# Reshaping a minibinder against Legionella EngB

The target was the probable GTP-binding protein EngB from Legionella pneumophila.

Target sequence: MPINLYSKAVFLKSAARVNQLPEDSGYEVAFAGRSNAGKSSALNCLTNNKNLARTSKTPGRTQLINLFSLDEQRRLVDLPGYGYAKVAMEVKLEWQKNLAHYLEARQCLRGLILLMDVRHPLKDLDQILVNWALHRELPVHILLTKADKLSRSEVKNAVLKVRQYYELAEHLVSVQAFSSVKKDGVEELISLLDRWYEWN

Starting binder sequence: SRVKRLMYRAGYLAAAFRIALTEGSWGGKDKDEILREVKETFDDLLDDPDFTDEQARLFLRGMAPFKDELPDLLEDFGRRLRRRERRR

Modelled complex:
Amino acid sequence: MPINLYSKAVFLKSAARVNQLPEDSGYEVAFAGRSNAGKSSALNCLTNNKNLARTSKTPGRTQLINLFSLDEQRRLVDLPGYGYAKVAMEVKLEWQKNLAHYLEARQCLRGLILLMDVRHPLKDLDQILVNWALHRELPVHILLTKADKLSRSEVKNAVLKVRQYYELAEHLVSVQAFSSVKKDGVEELISLLDRWYEWN
Amino acid sequence: SRVKRLMYRAGYLAAAFRIALTEGSWGGKDKDEILREVKETFDDLLDDPDFTDEQARLFLRGMAPFKDELPDLLEDFGRRLRRRERRR
Repeated sequence: MPINLYSKAVFLKSAARVNQLPEDSGYEVAFAGRSNAGKSSALNCLTNNKNLARTSKTPGRTQLINLFSLDEQRRLVDLPGYGYAKVAMEVKLEWQKNLAHYLEARQCLRGLILLMDVRHPLKDLDQILVNWALHRELPVHILLTKADKLSRSEVKNAVLKVRQYYELAEHLVSVQAFSSVKKDGVEELISLLDRWYEWN
Repeated sequence: SRVKRLMYRAGYLAAAFRIALTEGSWGGKDKDEILREVKETFDDLLDDPDFTDEQARLFLRGMAPFKDELPDLLEDFGRRLRRRERRR
């Protein structure tokens, strides 16, 4: 069983723009996904801290990048969720611009955790984020969330299908199932994060 | 590899073009400049001797989300791919 170093996460700051981020050094891993993909639940599950997601949420119009310190050199980055039904194209484009700017500018970023609902993976905005990450050769780990909503065989088939979709990028893209309700897949996620953060 | 770099670049440019169609520009380039770079990247892929027919089919599948933005270029790419396959 890997040691869970992510329970150390504490809120550091929020940023509306890249120029408000802390010094671009050390190690960052970013979490992204559609607003209904279960990112808050996954982060709470990973960190074993229900208050973490609550402290990162800001009601209102502004979409913020929320940073959490793991240690002096390592940060967990919670990117703003992006749209789904009833979201205007202007709002979707604003999310794409904000996320693209972060992905382009942030050199200490070591990987992207991209959450997709296992029942509805590979939405257009999901694929756009993968394309931006691959352009700079940034590793992407796809969490197919809410796996408890499907049978085990349906989950296995969904994982294989998404892996095959990205087979030309298999050296950068990895895929797993995840359920915050059942706490399935947490150890696999921790193992991947341990490698990306290069813990001693 | 050069082929993988070009494929990733094409995906990046296609996403940028989608933004530029509504916003007029992205990253300091207007939509016409971005479209030109997409075409150049497609040409570079098809001309690369290491770009296999299997990679090309998988590339076209991955470009499907952009068929409304790039219909003519994707159709032309598909025609050129079929022509290339007949020569093999």

All structures, and the effect of every swap, were predicted computationally rather than measured.

## Step 1: Gly27Arg

Gly27Arg, when placed in the starting binder, favorably shifted predicted binding. Glycine at this loop position had made no lasting contact, whereas arginine formed a salt bridge with target Glu104. The new charge pair probably explained the gain, and the swap was kept.

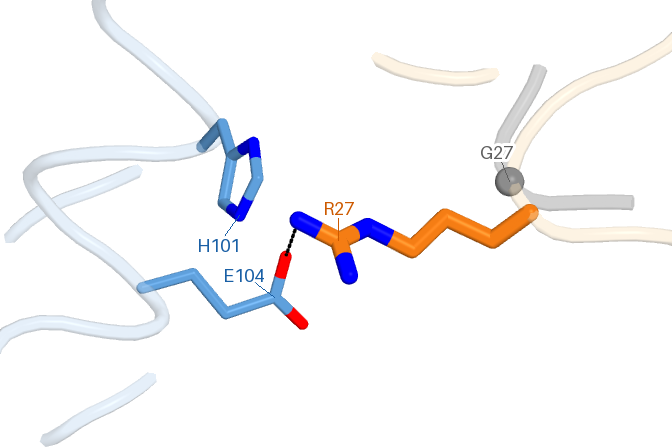
Gly27Arg beside target His101 and Glu104, with the old residue gray, the new one orange and the target's residues blue. These views use one predicted model apiece and draw its polar contacts as dashes; the description keeps to bonds found in a majority of the models.

## Step 2: Gly11Leu, Ala15Gly and Gly62Met

Gly11Leu, Ala15Gly and Gly62Met appeared to improve modelled binding greatly. In helix 1, Leu11 settled against target Asn131, which glycine had only grazed, while Gly15 gave up alanine's contact with target Trp132. In helix 3, Met62 reached target Tyr166 and Leu168. Filling gaps with nonpolar side chains may have helped, though no single swap could be credited. All three were carried forward.

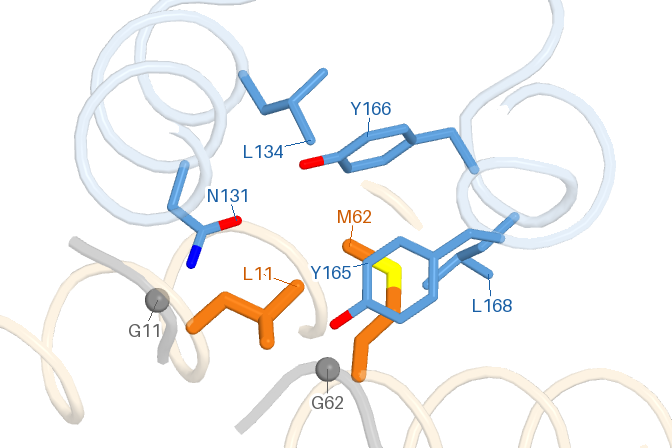
Gly62Met and Gly11Leu with target Asn131, Tyr165, Tyr166 and Leu168.

## Step 3: Lys4Tyr, Tyr8Ala and Leu11Asn

Together, Lys4Tyr, Tyr8Ala and Leu11Asn pushed predicted binding sharply downward and were discarded. Along helix 1, Lys4 had made only glancing contact, but Tyr8 had covered target Leu134, Ala169 and Leu172, and Leu11 had rested on target Asn131. Loss of nonpolar surface was a plausible cause, although the variant could not be positioned reliably enough to read its contacts.

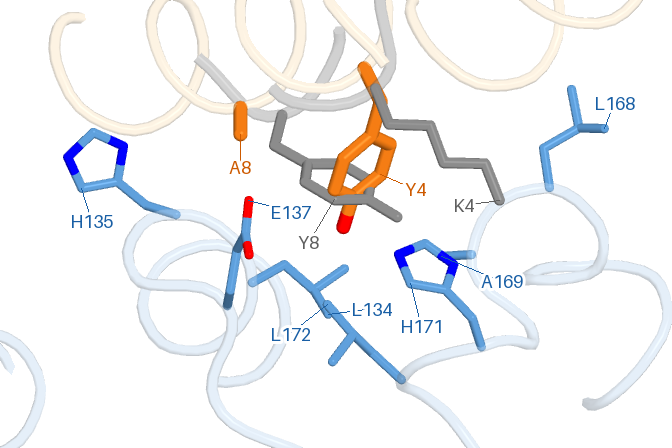
Tyr8Ala and Lys4Tyr near target Leu134, Leu168, Ala169, His171 and Leu172.

## Step 4: Tyr12Glu

Tyr12Glu, placed in the best design so far, shifted computed binding very unfavorably. This helix 1 tyrosine had hydrogen-bonded to target Glu104 and lain against target Trp132 and His135. No dependable arrangement emerged for glutamate, which presumably sacrificed the ring's packing and brought negative charge toward an acidic partner. Tyr12 stayed.

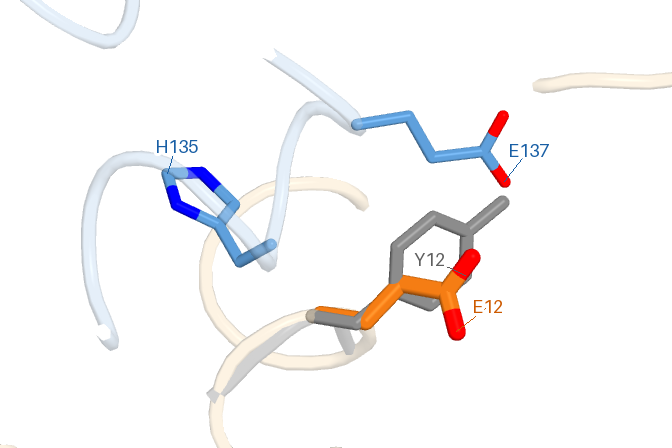
Tyr12Glu near target His135 and Glu137, with the earlier binder superimposed on the new pose.

## Step 5: Arg18Gln, Glu23Asp and Trp26Tyr

Arg18Gln, Glu23Asp and Trp26Tyr appeared to impair predicted binding severely and were dropped. In helix 1, where the old residues had made only light contact, Gln18 hydrogen-bonded to target Gln96 and Asp23 formed a salt bridge with target Lys97. Loop residue 26 traded packing against target Ala100 for a hydrogen bond to target Glu104. These seemingly useful contacts did not explain the decline.

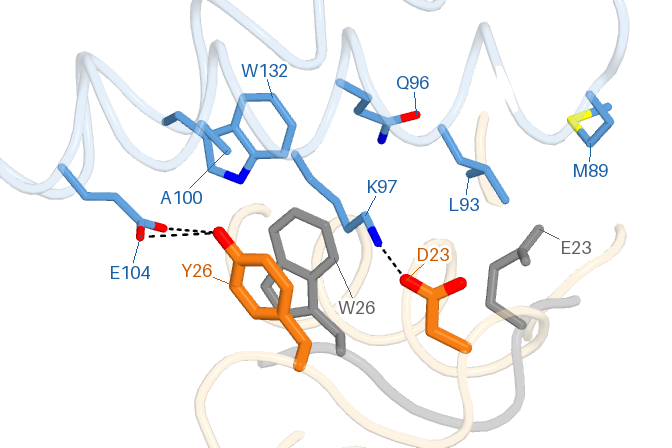
Trp26Tyr and Glu23Asp with target Leu93, Lys97, Ala100, Glu104 and Trp132.

## Step 6: Tyr8Phe, Trp26Tyr and Pro65Ile

In combination, Tyr8Phe, Trp26Tyr and Pro65Ile pushed modelled binding upward, and all were kept. Phe8 remained on target Leu134 and Ala169 while exchanging target Leu172 for His171. Tyr26 left target Ala100, hydrogen-bonded to target Glu104 and met target Trp132. Ile65 lay against target Asp124 and Gln127, where proline had merely brushed the latter.

Replacing proline may also have steadied helix 3. Trp26Tyr had now accompanied both a loss and a gain, so its own effect was uncertain.

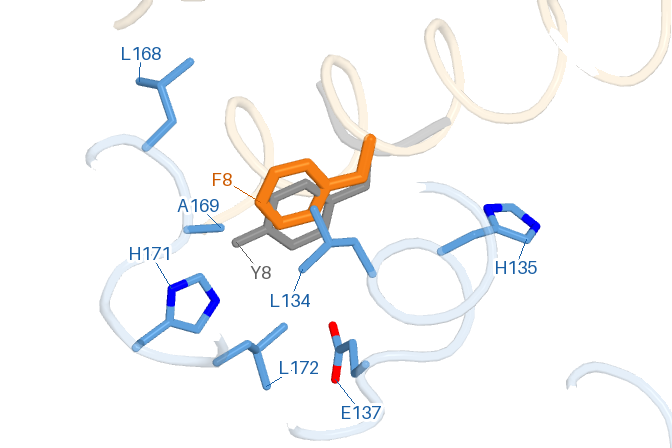
Tyr8Phe among target Leu134, Ala169, His171 and Leu172.

## Step 7: Lys4Tyr, Arg9Tyr and Phe66Val

Lys4Tyr, Arg9Tyr and Phe66Val, introduced into the best design so far, shifted predicted binding far in the unfavorable direction. Lys4 had hydrogen-bonded to the backbone of target Leu168, Arg9 in helix 1 had skimmed target His135, and Phe66 in helix 3 had covered target Ile128. Losing the hydrogen bond or the ring could have mattered, but the new complex was too uncertain to tell. None was retained.

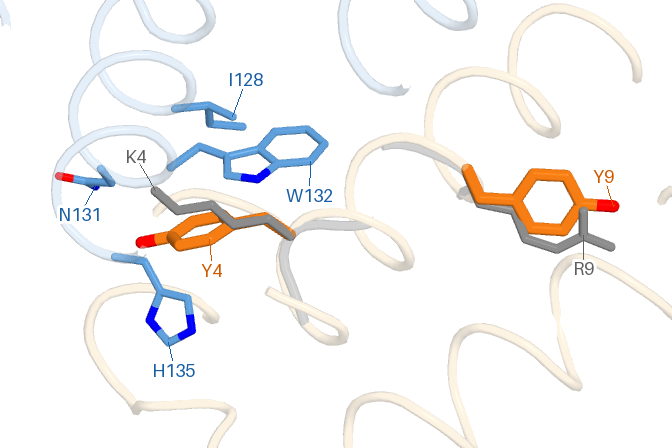
Lys4Tyr and Arg9Tyr with target Ile128, Asn131, Trp132 and His135, the earlier binder overlaid on the new pose.

## Step 8: Arg18Lys

Arg18Lys appeared to impair computed binding and was set aside. Arginine had rested on target Ile128, while lysine only grazed it and target Leu93 and Gln96. Elsewhere, binder Arg61 lost a hydrogen bond to the backbone of target Gln164. Because the charge was preserved, side-chain shape was the likelier cause.

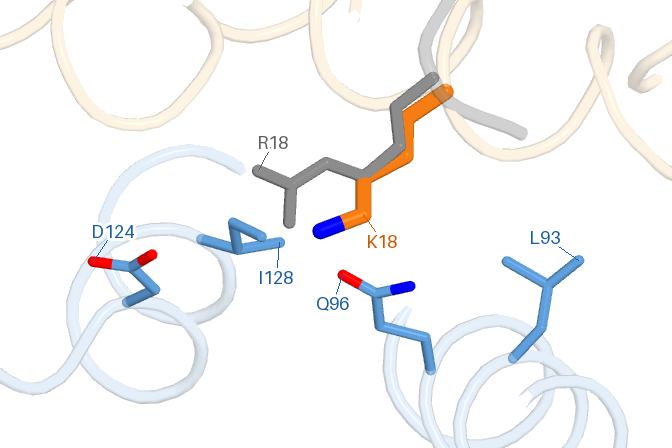
Arg18Lys near target Leu93, Gln96, Asp124 and Ile128.

## Step 9: Ile19His, Arg27Phe and Gln55Asp

Overall, Ile19His, Arg27Phe and Gln55Asp pushed predicted binding neither up nor down, and were not adopted. Residue 19 in helix 1 moved from target Gln96, Lys97 and Trp132 to target Leu93. Phe27 replaced the salt bridge to target Glu104 with packing against target Lys97 and His101, and residue 55 in helix 3 largely withdrew from target Leu168. New contacts, including a salt bridge from binder Arg18 to target Asp124, may have offset the losses.

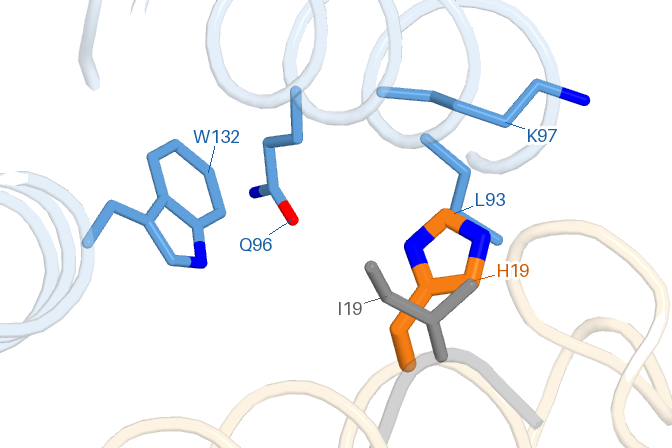
Ile19His with target Leu93, Gln96, Lys97 and Trp132.

## Step 10: Phe8Tyr, Met62Gly and Ile65Pro

The reversions Phe8Tyr, Met62Gly and Ile65Pro, made in the best design so far, gave modelled binding a large unfavorable shift. Tyr8 stayed on target Leu134 and Ala169 and hydrogen-bonded to the backbone of target Leu168. Gly62 surrendered packing against target Tyr165 and Tyr166, and Pro65 held target Asp124 but not Gln127. Sparser packing along helix 3 seemed the probable cause, and the set was rejected.

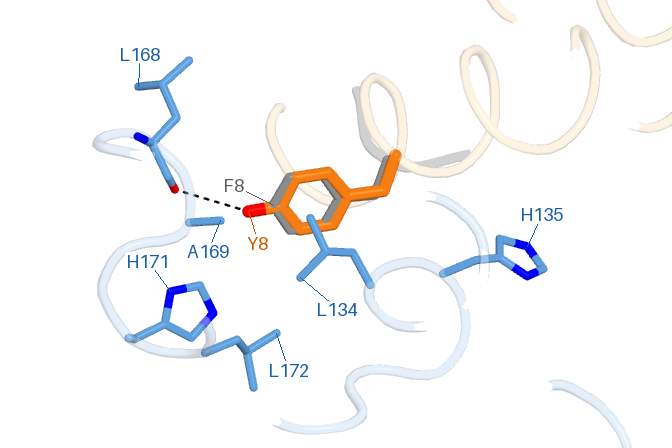
Phe8Tyr beside target Leu134, Leu168, Ala169 and His171.

## Step 11: Tyr12Arg, Arg18Lys and Met62His

Tyr12Arg, Arg18Lys and Met62His appeared to weaken predicted binding greatly and were abandoned. The binder shifted on the target. Arg12 lost tyrosine's contacts with target Glu104 and Trp132, pairing instead with target Glu137 and the backbone of target His135. Lys18 lost hold of target Ile128, while His62 kept methionine's partners and added a hydrogen bond to the backbone of target Tyr165. The new polar contacts apparently could not make up for the original fit.

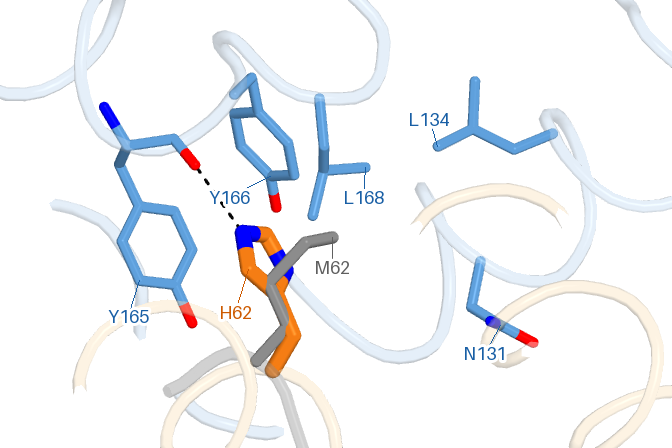
Met62His with target Asn131, Tyr165, Tyr166 and Leu168.

## Step 12: Phe8Tyr

On its own, Phe8Tyr moved computed binding essentially nowhere, so Phe8 stayed. Either ring covered target Leu134 and Ala169, and tyrosine exchanged contact with target His171 for a hydrogen bond to the backbone of target Leu168. The hydroxyl seemed optional, which pointed to the helix 3 swaps as the source of the loss in step 10.

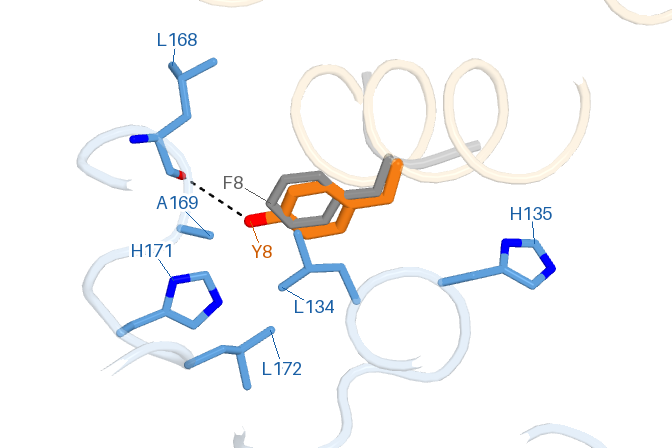
Phe8Tyr with target Leu134, His135, Leu168, Ala169 and His171.

## Step 13: Ala14Gly, Arg18Gln and Phe66Tyr

Ala14Gly, Arg18Gln and Phe66Tyr, added to the best design so far, gave predicted binding a slight favorable shift and were carried forward. Position 14 in helix 1 had no persistent contact before or after, and Gln18 touched target Ile128 more lightly than arginine had. Tyr66 preserved the ring's contact with target Ile128 and added a hydrogen bond to target Asn131. That bond may have supplied the small gain, but the swap was not tested alone.

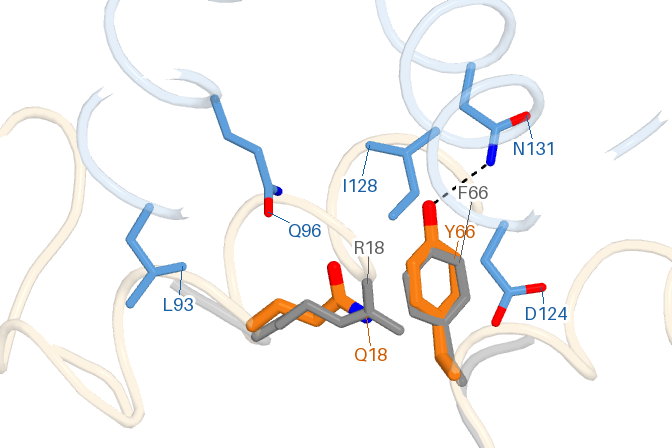
Arg18Gln and Phe66Tyr near target Leu93, Gln96, Ile128 and Asn131.

## Step 14: Gln18Phe, Leu58Val and Phe59Tyr

Jointly, Gln18Phe, Leu58Val and Phe59Tyr drove modelled binding steeply downward and were discarded. Phe18 pressed against target Leu93 and Gln96, which glutamine had only skimmed. In helix 3, Val58 kept leucine's partners, target Glu167 and Leu168, and residue 59 still scarcely reached the latter. The contacts offered no clear explanation, although valine generally suits a helix less well than leucine.

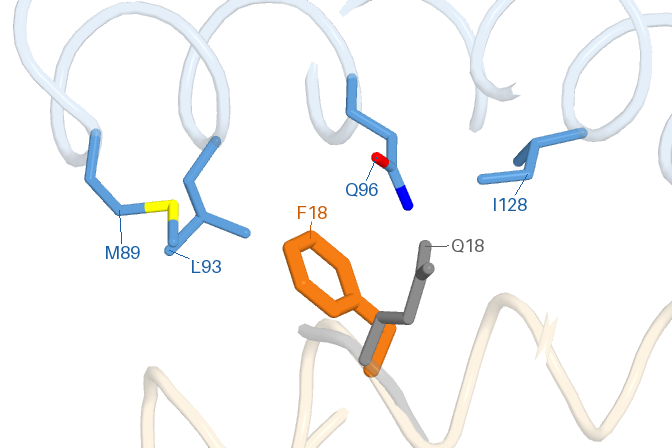
Gln18Phe among target Met89, Leu93, Gln96 and Ile128.

## Step 15: Met62Gly

Met62Gly appeared to have no appreciable effect on predicted binding, and methionine was retained. Packing against target Tyr165 and Tyr166 dwindled to a faint touch on the former, while binder Arg61 regained a hydrogen bond to the backbone of target Tyr165. Methionine seemed dispensable here. This cast suspicion on Ile65Pro in step 10, though the surrounding sequence had since changed.

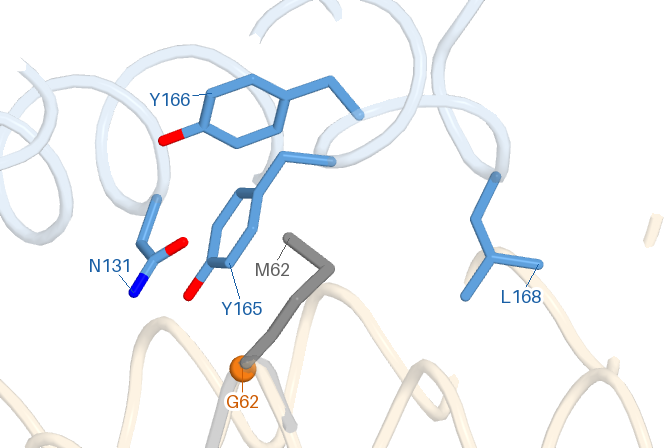
Met62Gly beside target Asn131, Tyr165, Tyr166 and Leu168.

## The resulting design

The best design overall came from step 13 and was predicted to bind far better than the start. It carried Tyr8Phe, Gly11Leu, Ala14Gly, Ala15Gly, Arg18Gln, Trp26Tyr, Gly27Arg, Gly62Met, Pro65Ile and Phe66Tyr.

Final sequence: SRVKRLMFRALYLGGAFQIALTEGSYRGKDKDEILREVKETFDDLLDDPDFTDEQARLFLRMMAIYKDELPDLLEDFGRRLRRRERRR

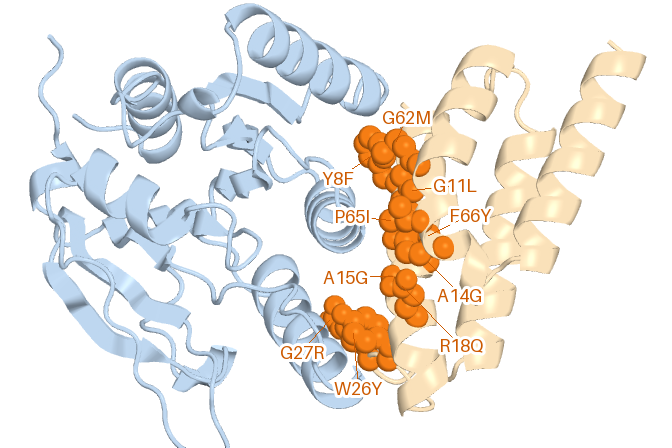
The final complex, with the target pale blue, the binder pale orange and side chains that differ from the start as orange spheres.

## What EngB wanted from a binder

On binder helix 1, the predictions favored phenylalanine or tyrosine at 8, over target Leu134 and Ala169, and tyrosine at 12, joining target Glu104, Trp132 and His135. In the loop, they favored arginine at 27 opposite target Glu104.

Other preferences rested on grouped swaps: leucine at 11 against target Asn131, tyrosine at 26 bonding to target Glu104, isoleucine at 65 against target Asp124 and Gln127, and an aromatic ring at 66 over target Ile128. Methionine at 62 appeared optional.

The predictions disfavored glutamate at 12 and lysine in place of arginine at 18. They also disfavored combinations that put arginine at 12, stripped nonpolar bulk from 8 and 11, shrank 66, restored proline at 65, or joined Phe18 with Val58 and Tyr59. Extra hydrogen bonds and salt bridges did not guarantee better predicted binding, and seemed most useful where the nonpolar packing was preserved.